# Nanobody substitutions against toluene-4-monooxygenase system protein D

The target was toluene-4-monooxygenase system protein D, from a bacterium of the Terrabacteria group. Its site comprised a helix, a neighboring strand and nearby loops, with acidic side chains among hydrophobic ones.

Target sequence: MTAAQTPATDQEKLVGPVVRGFDPSIVDAVIEAAYADNPDADIVIDDHAGYVRIHAPRFLRITRASLETAAGQEFPLHSLEPALVGFAGRIRYLGDDELHFYLDREE

Starting nanobody sequence: EVQLVESGGGVVQPGGSLRLSCAASGFRRPPPAMYWYRQAAGIERELIASIIFGAPPAYVDSVKGRFTISRDNSENTMYLQMNSLRAEDTGLYYCARALIFRINRPFISPSEVDYWGQGTLVTVSS

The two are predicted to dock like this:
Amino acid sequence: MTAAQTPATDQEKLVGPVVRGFDPSIVDAVIEAAYADNPDADIVIDDHAGYVRIHAPRFLRITRASLETAAGQEFPLHSLEPALVGFAGRIRYLGDDELHFYLDREE
Amino acid sequence: EVQLVESGGGVVQPGGSLRLSCAASGFRRPPPAMYWYRQAAGIERELIASIIFGAPPAYVDSVKGRFTISRDNSENTMYLQMNSLRAEDTGLYYCARALIFRINRPFISPSEVDYWGQGTLVTVSS
């Protein structure tokens, strides 16, 4: 009997922001943007008391356009900085248009 | 303490309507994902609807077009509007909350639920 393959947890290295949870409008905007910008990703939300982890395996893209759509107002990427408690993986800004979380190593 | 309390159940004729409420308390902010389950006698709990912020509401086929899940974050309350009720809709209705969830997986198993309400009974009979 062949067991069904389950993705190994240590091969699903998660990347993405850790957002301060006291402002639900910011948390909701980042969740919605993550969903919109990463349609093929298996996005995992871990909703702690004071912070929310919004992660995906290996790569997560958050765009300014999706944040503005979610927030219903202008939302420059740097406006996230007061709400970012941390992140998993590495972070890269592509101008003021996109924010990427990624793995540095090809293992 | 975190609590989920359902209300709005009752006895209704086939074709009738009911609106269920789930009041959530003890959360620091409204949960981004919440679920409705139901349980008929002698059957396992069945997920029927989910509402996950960032994704469209999702329904199982047996209730699509008849049931509408919604939420009011200012009241920290989730609702289930049930229209065109049928005898097979009879059962205990539970709201549920998971702390860890996958946004693109609108349906979760009961073992993934972290908080359950006590349930509210819906009886559809003539």

Numbering is sequential along each chain rather than by an antibody scheme. All structures, and the effect of every substitution, were predicted computationally rather than measured.

## Arg28Thr

The first design replaced binder Arg28, a CDR1 residue that rested on target Phe22. The predicted effect on binding was unfavorable. The variant could not be placed reliably on the target, so its contacts were unknown, but threonine may have been too short to cover the ring.

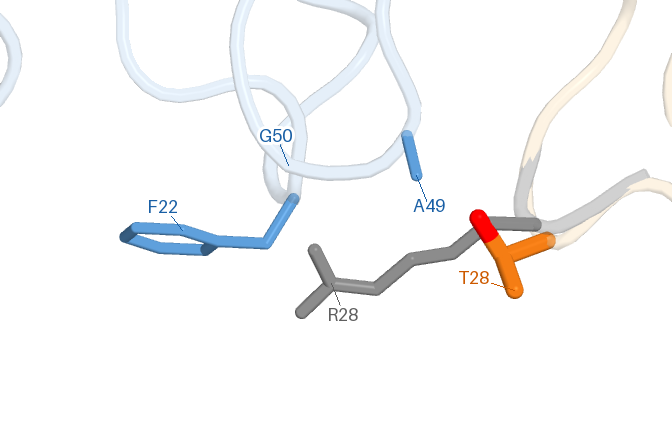
Arg28Thr overlaid on the earlier pose, with the old side chain gray, the new one orange, and target Phe22, Ala49 and Gly50 blue. Only one of the repeated predictions is pictured each time, with dashes for its possible hydrogen bonds; the discussion ignores those that don't recur across predictions.

## Ala55Lys

In CDR2, Ala55 lay against target Tyr35. There was reason to expect that Ala55Lys weakened binding. No dependable pose emerged; a long, charged side chain may have fitted poorly so near the aromatic ring.

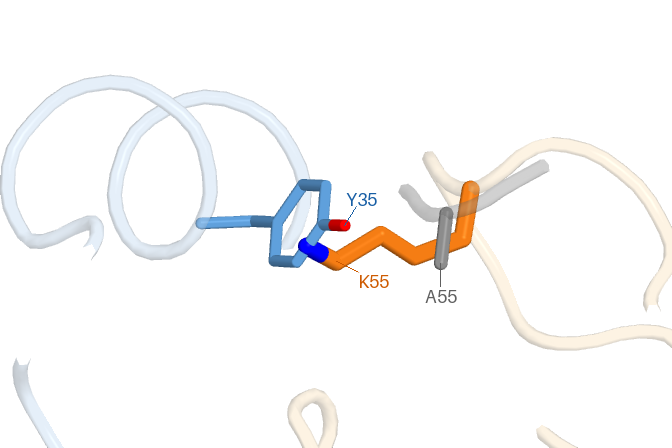
Ala55Lys overlaid on the earlier pose, beside target Tyr35.

## Leu99Ile

Leu99 of CDR3 shared a backbone hydrogen bond with target Asp47. As modelled, Leu99Ile was a non-event for binding and was not kept. Isoleucine preserved that bond, which needs no particular side chain, and touched target His48 without evident benefit.

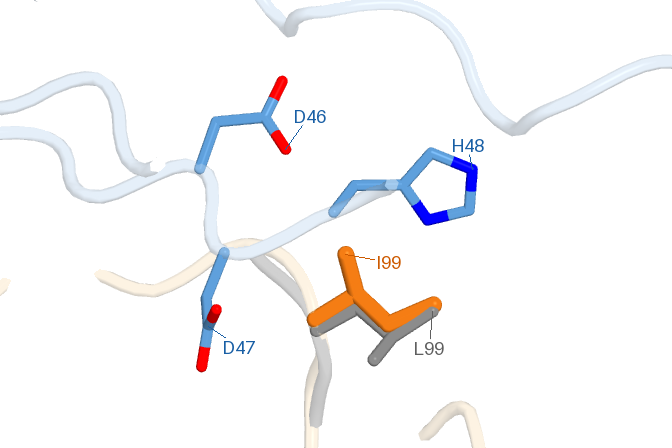
Leu99Ile with target Asp46, Asp47 and His48.

## Ile100Arg

Binder Ile100 sat against target Asp46. With Ile100Arg applied, contact with the target was predicted to strengthen, and this design became the running best. Arginine formed a salt bridge with Asp46 and lay along target Val44, probably suiting both with its charged tip and aliphatic stem. Elsewhere, binder Phe53 gained contact with target Ile31, while binder Pro56 eased off target Tyr35.

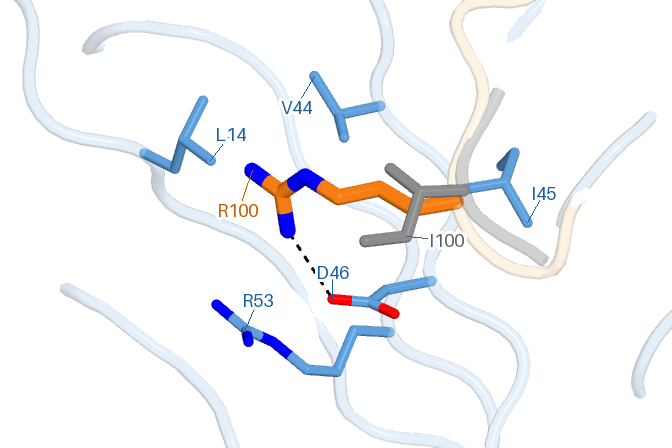
Ile100Arg with target Leu14, Val44, Ile45, Asp46 and Arg53.

## Arg29Lys

Binder Arg29 touched target Pro24 and Val27 and formed a salt bridge with Asp47. The prediction for Arg29Lys was unfavorable. Lysine only grazed target Val27 and Asp28, and binder Ile103 and Asn104 lost hydrogen bonds to the target backbone. Positive charge alone apparently did not suffice here.

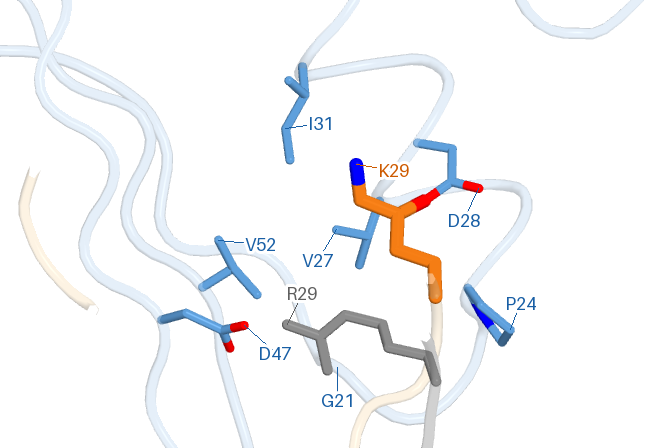
Arg29Lys with target Pro24, Val27, Asp28 and Asp47.

## Pro32Lys

Pro32 of CDR1 scarcely reached target Asp47. There was reason to expect that Pro32Lys made binding much stronger, and it joined Arg100 in the running best. Lysine formed a salt bridge with target Asp28 and contacted Ile31 and Asp47; placing a cation between these acids likely explained the gain. Binder Arg29 added a hydrogen bond to the target His48 backbone, although binder Ile103 lost its hold on target Ile43 and Ile45.

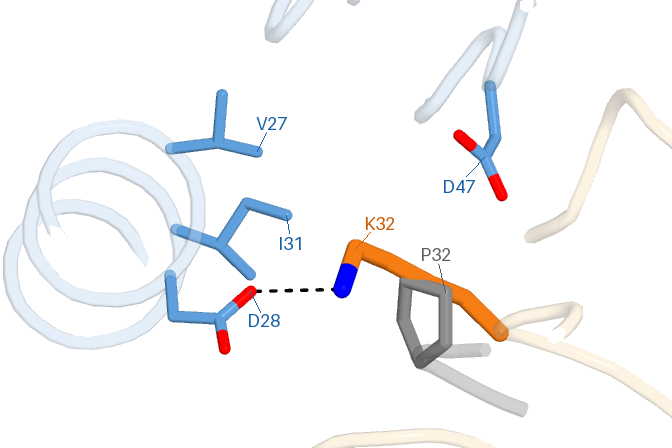
Pro32Lys with target Val27, Asp28, Ile31 and Asp47.

## Arg29Ile

Binder Arg29 now touched target Pro24, paired with Asp47 and bonded to the His48 backbone. In the prediction, Arg29Ile was neither a gain nor a loss, so arginine stayed. Isoleucine packed against target Gly21 and Asp47, while binder Lys32 left target Ile31 and binder Glu75 neared the like-charged target Asp28. Close packing, which lysine at position 29 had lacked, may have offset the missing polar bonds.

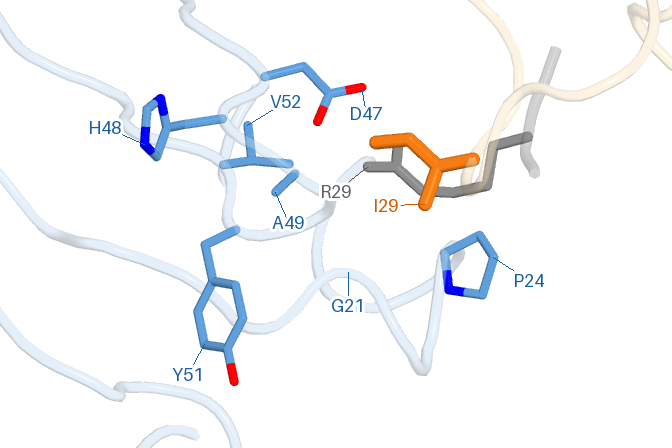
Arg29Ile with target Gly21, Pro24, Asp47 and His48.

## Ile103Val

Ile103 of CDR3 leaned on target Tyr35. With Ile103Val applied, binding was expected to weaken. Valine still met Tyr35 and added contact with target Ile45 and a backbone hydrogen bond with Ile43, while binder Arg29 left target Pro24. These contacts did not readily explain the decline.

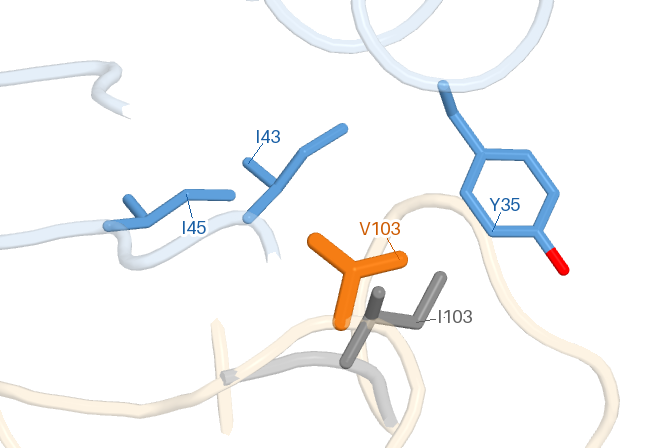
Ile103Val with target Tyr35, Ile43 and Ile45.

## Phe53Gly

Phe53 of CDR2 covered Asp28, Ile31 and Glu32 on the target helix. The computed effect of Phe53Gly was strongly unfavorable. Glycine made no consistent contact, although binder Asn104 regained its hydrogen bond to target Ala41. Uncovering the helix was the likely cost, perhaps compounded by a looser loop.

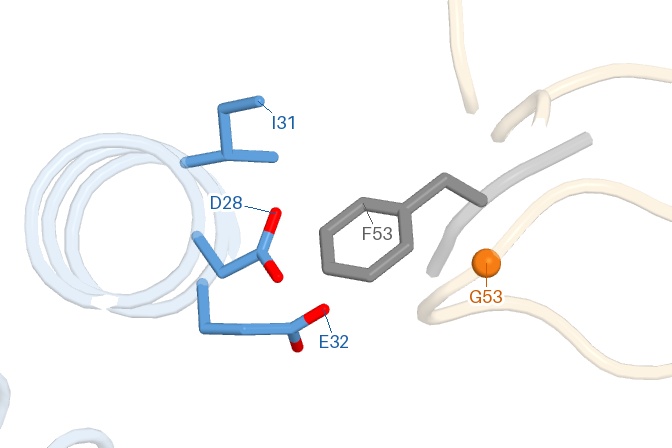
Phe53Gly with target Asp28, Ile31 and Glu32.

## Arg97Tyr

Arg97 of CDR3 formed a salt bridge with target Asp47. There was reason to expect weaker binding from Arg97Tyr. Tyrosine merely brushed Asp47, and losing the charge pair probably outweighed a new hydrogen bond from binder Arg29 to the target Ala49 backbone.

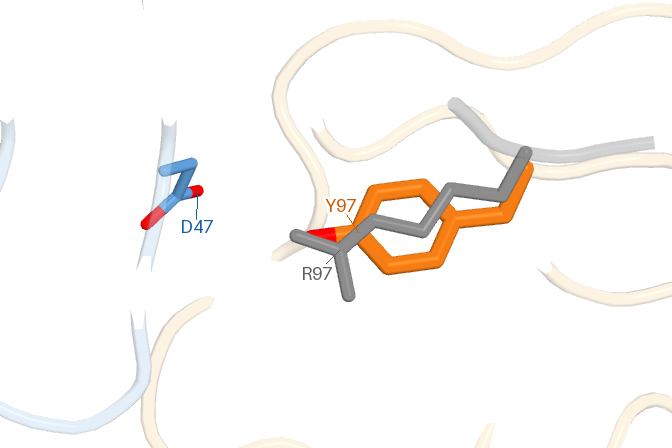
Arg97Tyr with target Asp47.

## Arg102Lys

Binder Arg102 paired with target Asp42 and lay across Val44. As modelled, Arg102Lys was a large loss for binding. Lysine touched both residues but formed no salt bridge, suggesting that arginine's reach and forked tip mattered. Binder Arg29, Lys32 and Arg100 also lost packing, whereas Ile103 and Asn104 gained contacts.

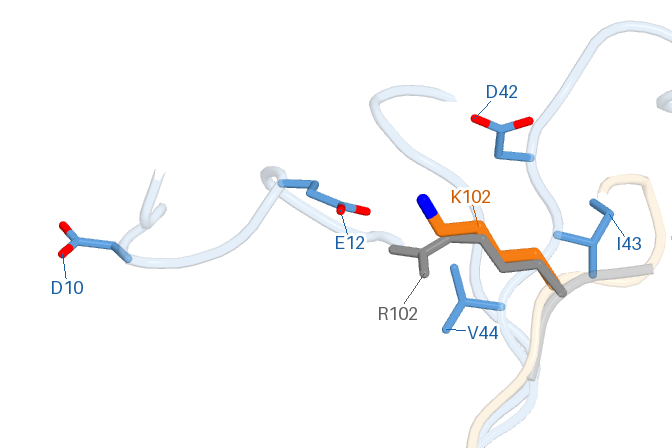
Arg102Lys with target Glu12, Asp42 and Val44.

## Phe101Trp

Binder Phe101 rested on target Ile45 and shared a backbone hydrogen bond with it. With Phe101Trp applied, contact with the target was predicted to weaken. Tryptophan kept both interactions and reached target Asp47, but binder Arg29 and Lys32 came away from target Pro24 and Ile31, respectively. The larger ring may have crowded CDR1.

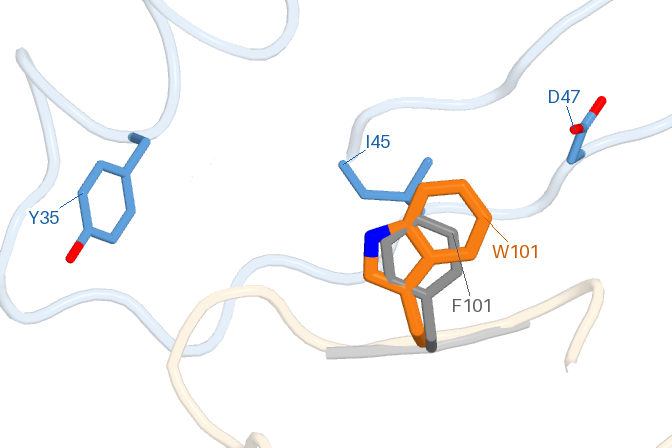
Phe101Trp with target Tyr35, Ile45 and Asp47.

## Gly54Pro

Gly54 of CDR2 made only glancing contact with target Tyr35. The predicted effect of Gly54Pro was strongly favorable, and it entered the running best alongside Lys32 and Arg100. Proline nestled against target Ile31, Glu32 and Tyr35, plausibly filling a gap while stiffening the loop. Binder Ala55 returned to Tyr35, and binder Arg29 and Ile103 gained hydrogen bonds to the backbones of target Ala49 and Ile43, respectively.

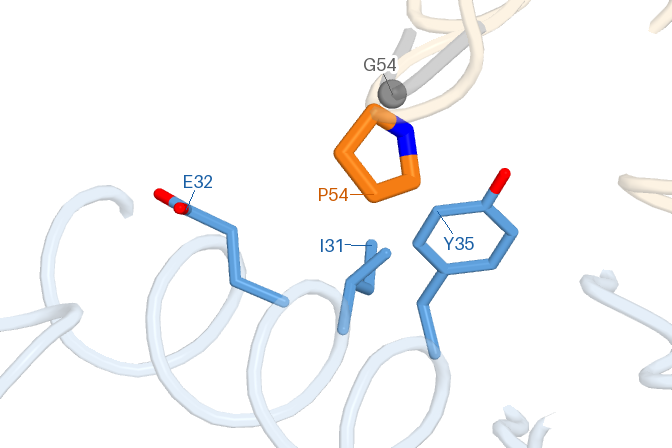
Gly54Pro with target Ile31, Glu32 and Tyr35.

## Pro56Glu

Binder Pro56 only skimmed target Tyr35. There was reason to expect that Pro56Glu made binding neither stronger nor weaker, and it was not kept. Glutamate found no stable partner, consistent with a peripheral position, and binder Asn104 lost its bond to target Ala41.

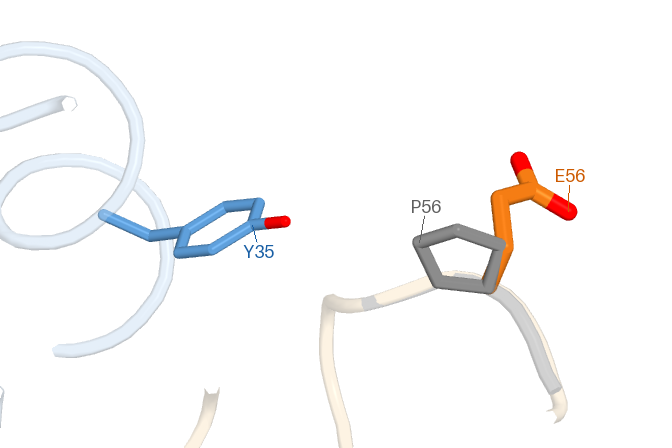
Pro56Glu with target Tyr35.

## Ala55Val

In the running best, binder Ala55 abutted target Tyr35. As computed, Ala55Val was a non-event for binding, so alanine remained. Valine kept the ring contact, suggesting room for a modest nonpolar group. Gains by binder Lys32 and Arg97 at target Asp47 may have balanced losses by binder Arg28, Arg29 and Asn104.

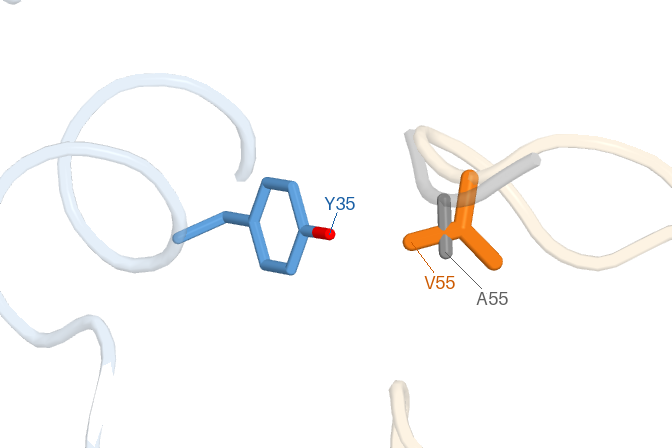
Ala55Val with target Tyr35.

## Asn104Leu

Binder Asn104 formed a hydrogen bond with the backbone of target Ala41. With Asn104Leu applied, binding was expected to persist about unchanged, and the running best stood. Leucine touched target Asp40 instead, and binder Arg28 slipped off target Phe22. The hydrogen bond therefore appeared dispensable.

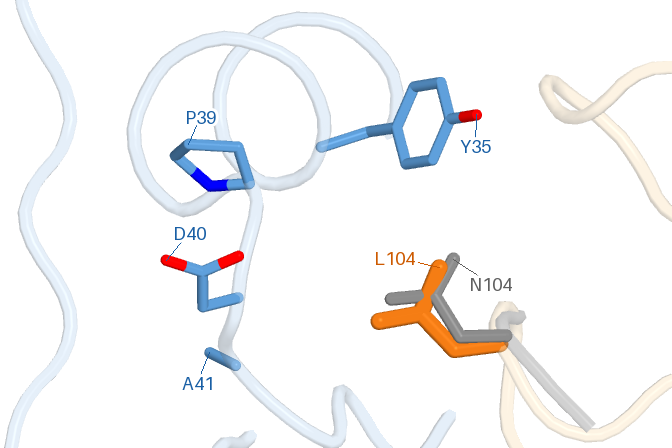
Asn104Leu with target Tyr35, Pro39, Asp40 and Ala41.

## Pro32Lys+Gly54Pro+Ile100Arg

The best design overall carried Pro32Lys+Gly54Pro+Ile100Arg. It was predicted to bind far better than the starting nanobody, and its interface was modelled with confidence.

Final sequence: EVQLVESGGGVVQPGGSLRLSCAASGFRRPPKAMYWYRQAAGIERELIASIIFPAPPAYVDSVKGRFTISRDNSENTMYLQMNSLRAEDTGLYYCARALRFRINRPFISPSEVDYWGQGTLVTVSS

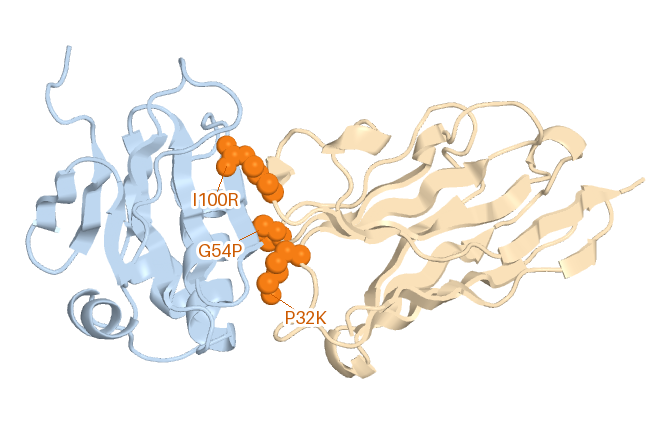
The final complex, with the target pale blue, the binder pale orange and the side chains of binder Lys32, Pro54 and Arg100 as orange spheres.

## What the target wants from a binder

The predictions favored a CDR3 that paired with the target strand through the backbones of binder residues 99, 101 and 103, with positive side chains meeting the target's acids. Binder Arg97 paired with target Asp47, Arg100 with Asp46, Arg102 with Asp42 and Glu12, and the untested Arg105 with Asp42. In CDR1, Lys32 did the same for target Asp28.

Against the target helix, the predictions favored close nonpolar packing: binder Phe53 and Pro54 over target Ile31 and Glu32, and alanine or valine at binder position 55 against target Tyr35. Binder positions 56, 99 and 104 tolerated the substitutions tried, and position 29 accepted arginine or isoleucine.

The predictions argued most strongly against removing the binder's Phe53 ring or exchanging Arg102 for lysine. They also disfavored threonine at binder position 28, lysine at 29 or 55, tyrosine at 97, tryptophan at 101 and valine at 103. Several of these exchanges were conservative, suggesting that a side chain's reach and shape mattered as well as its chemical class.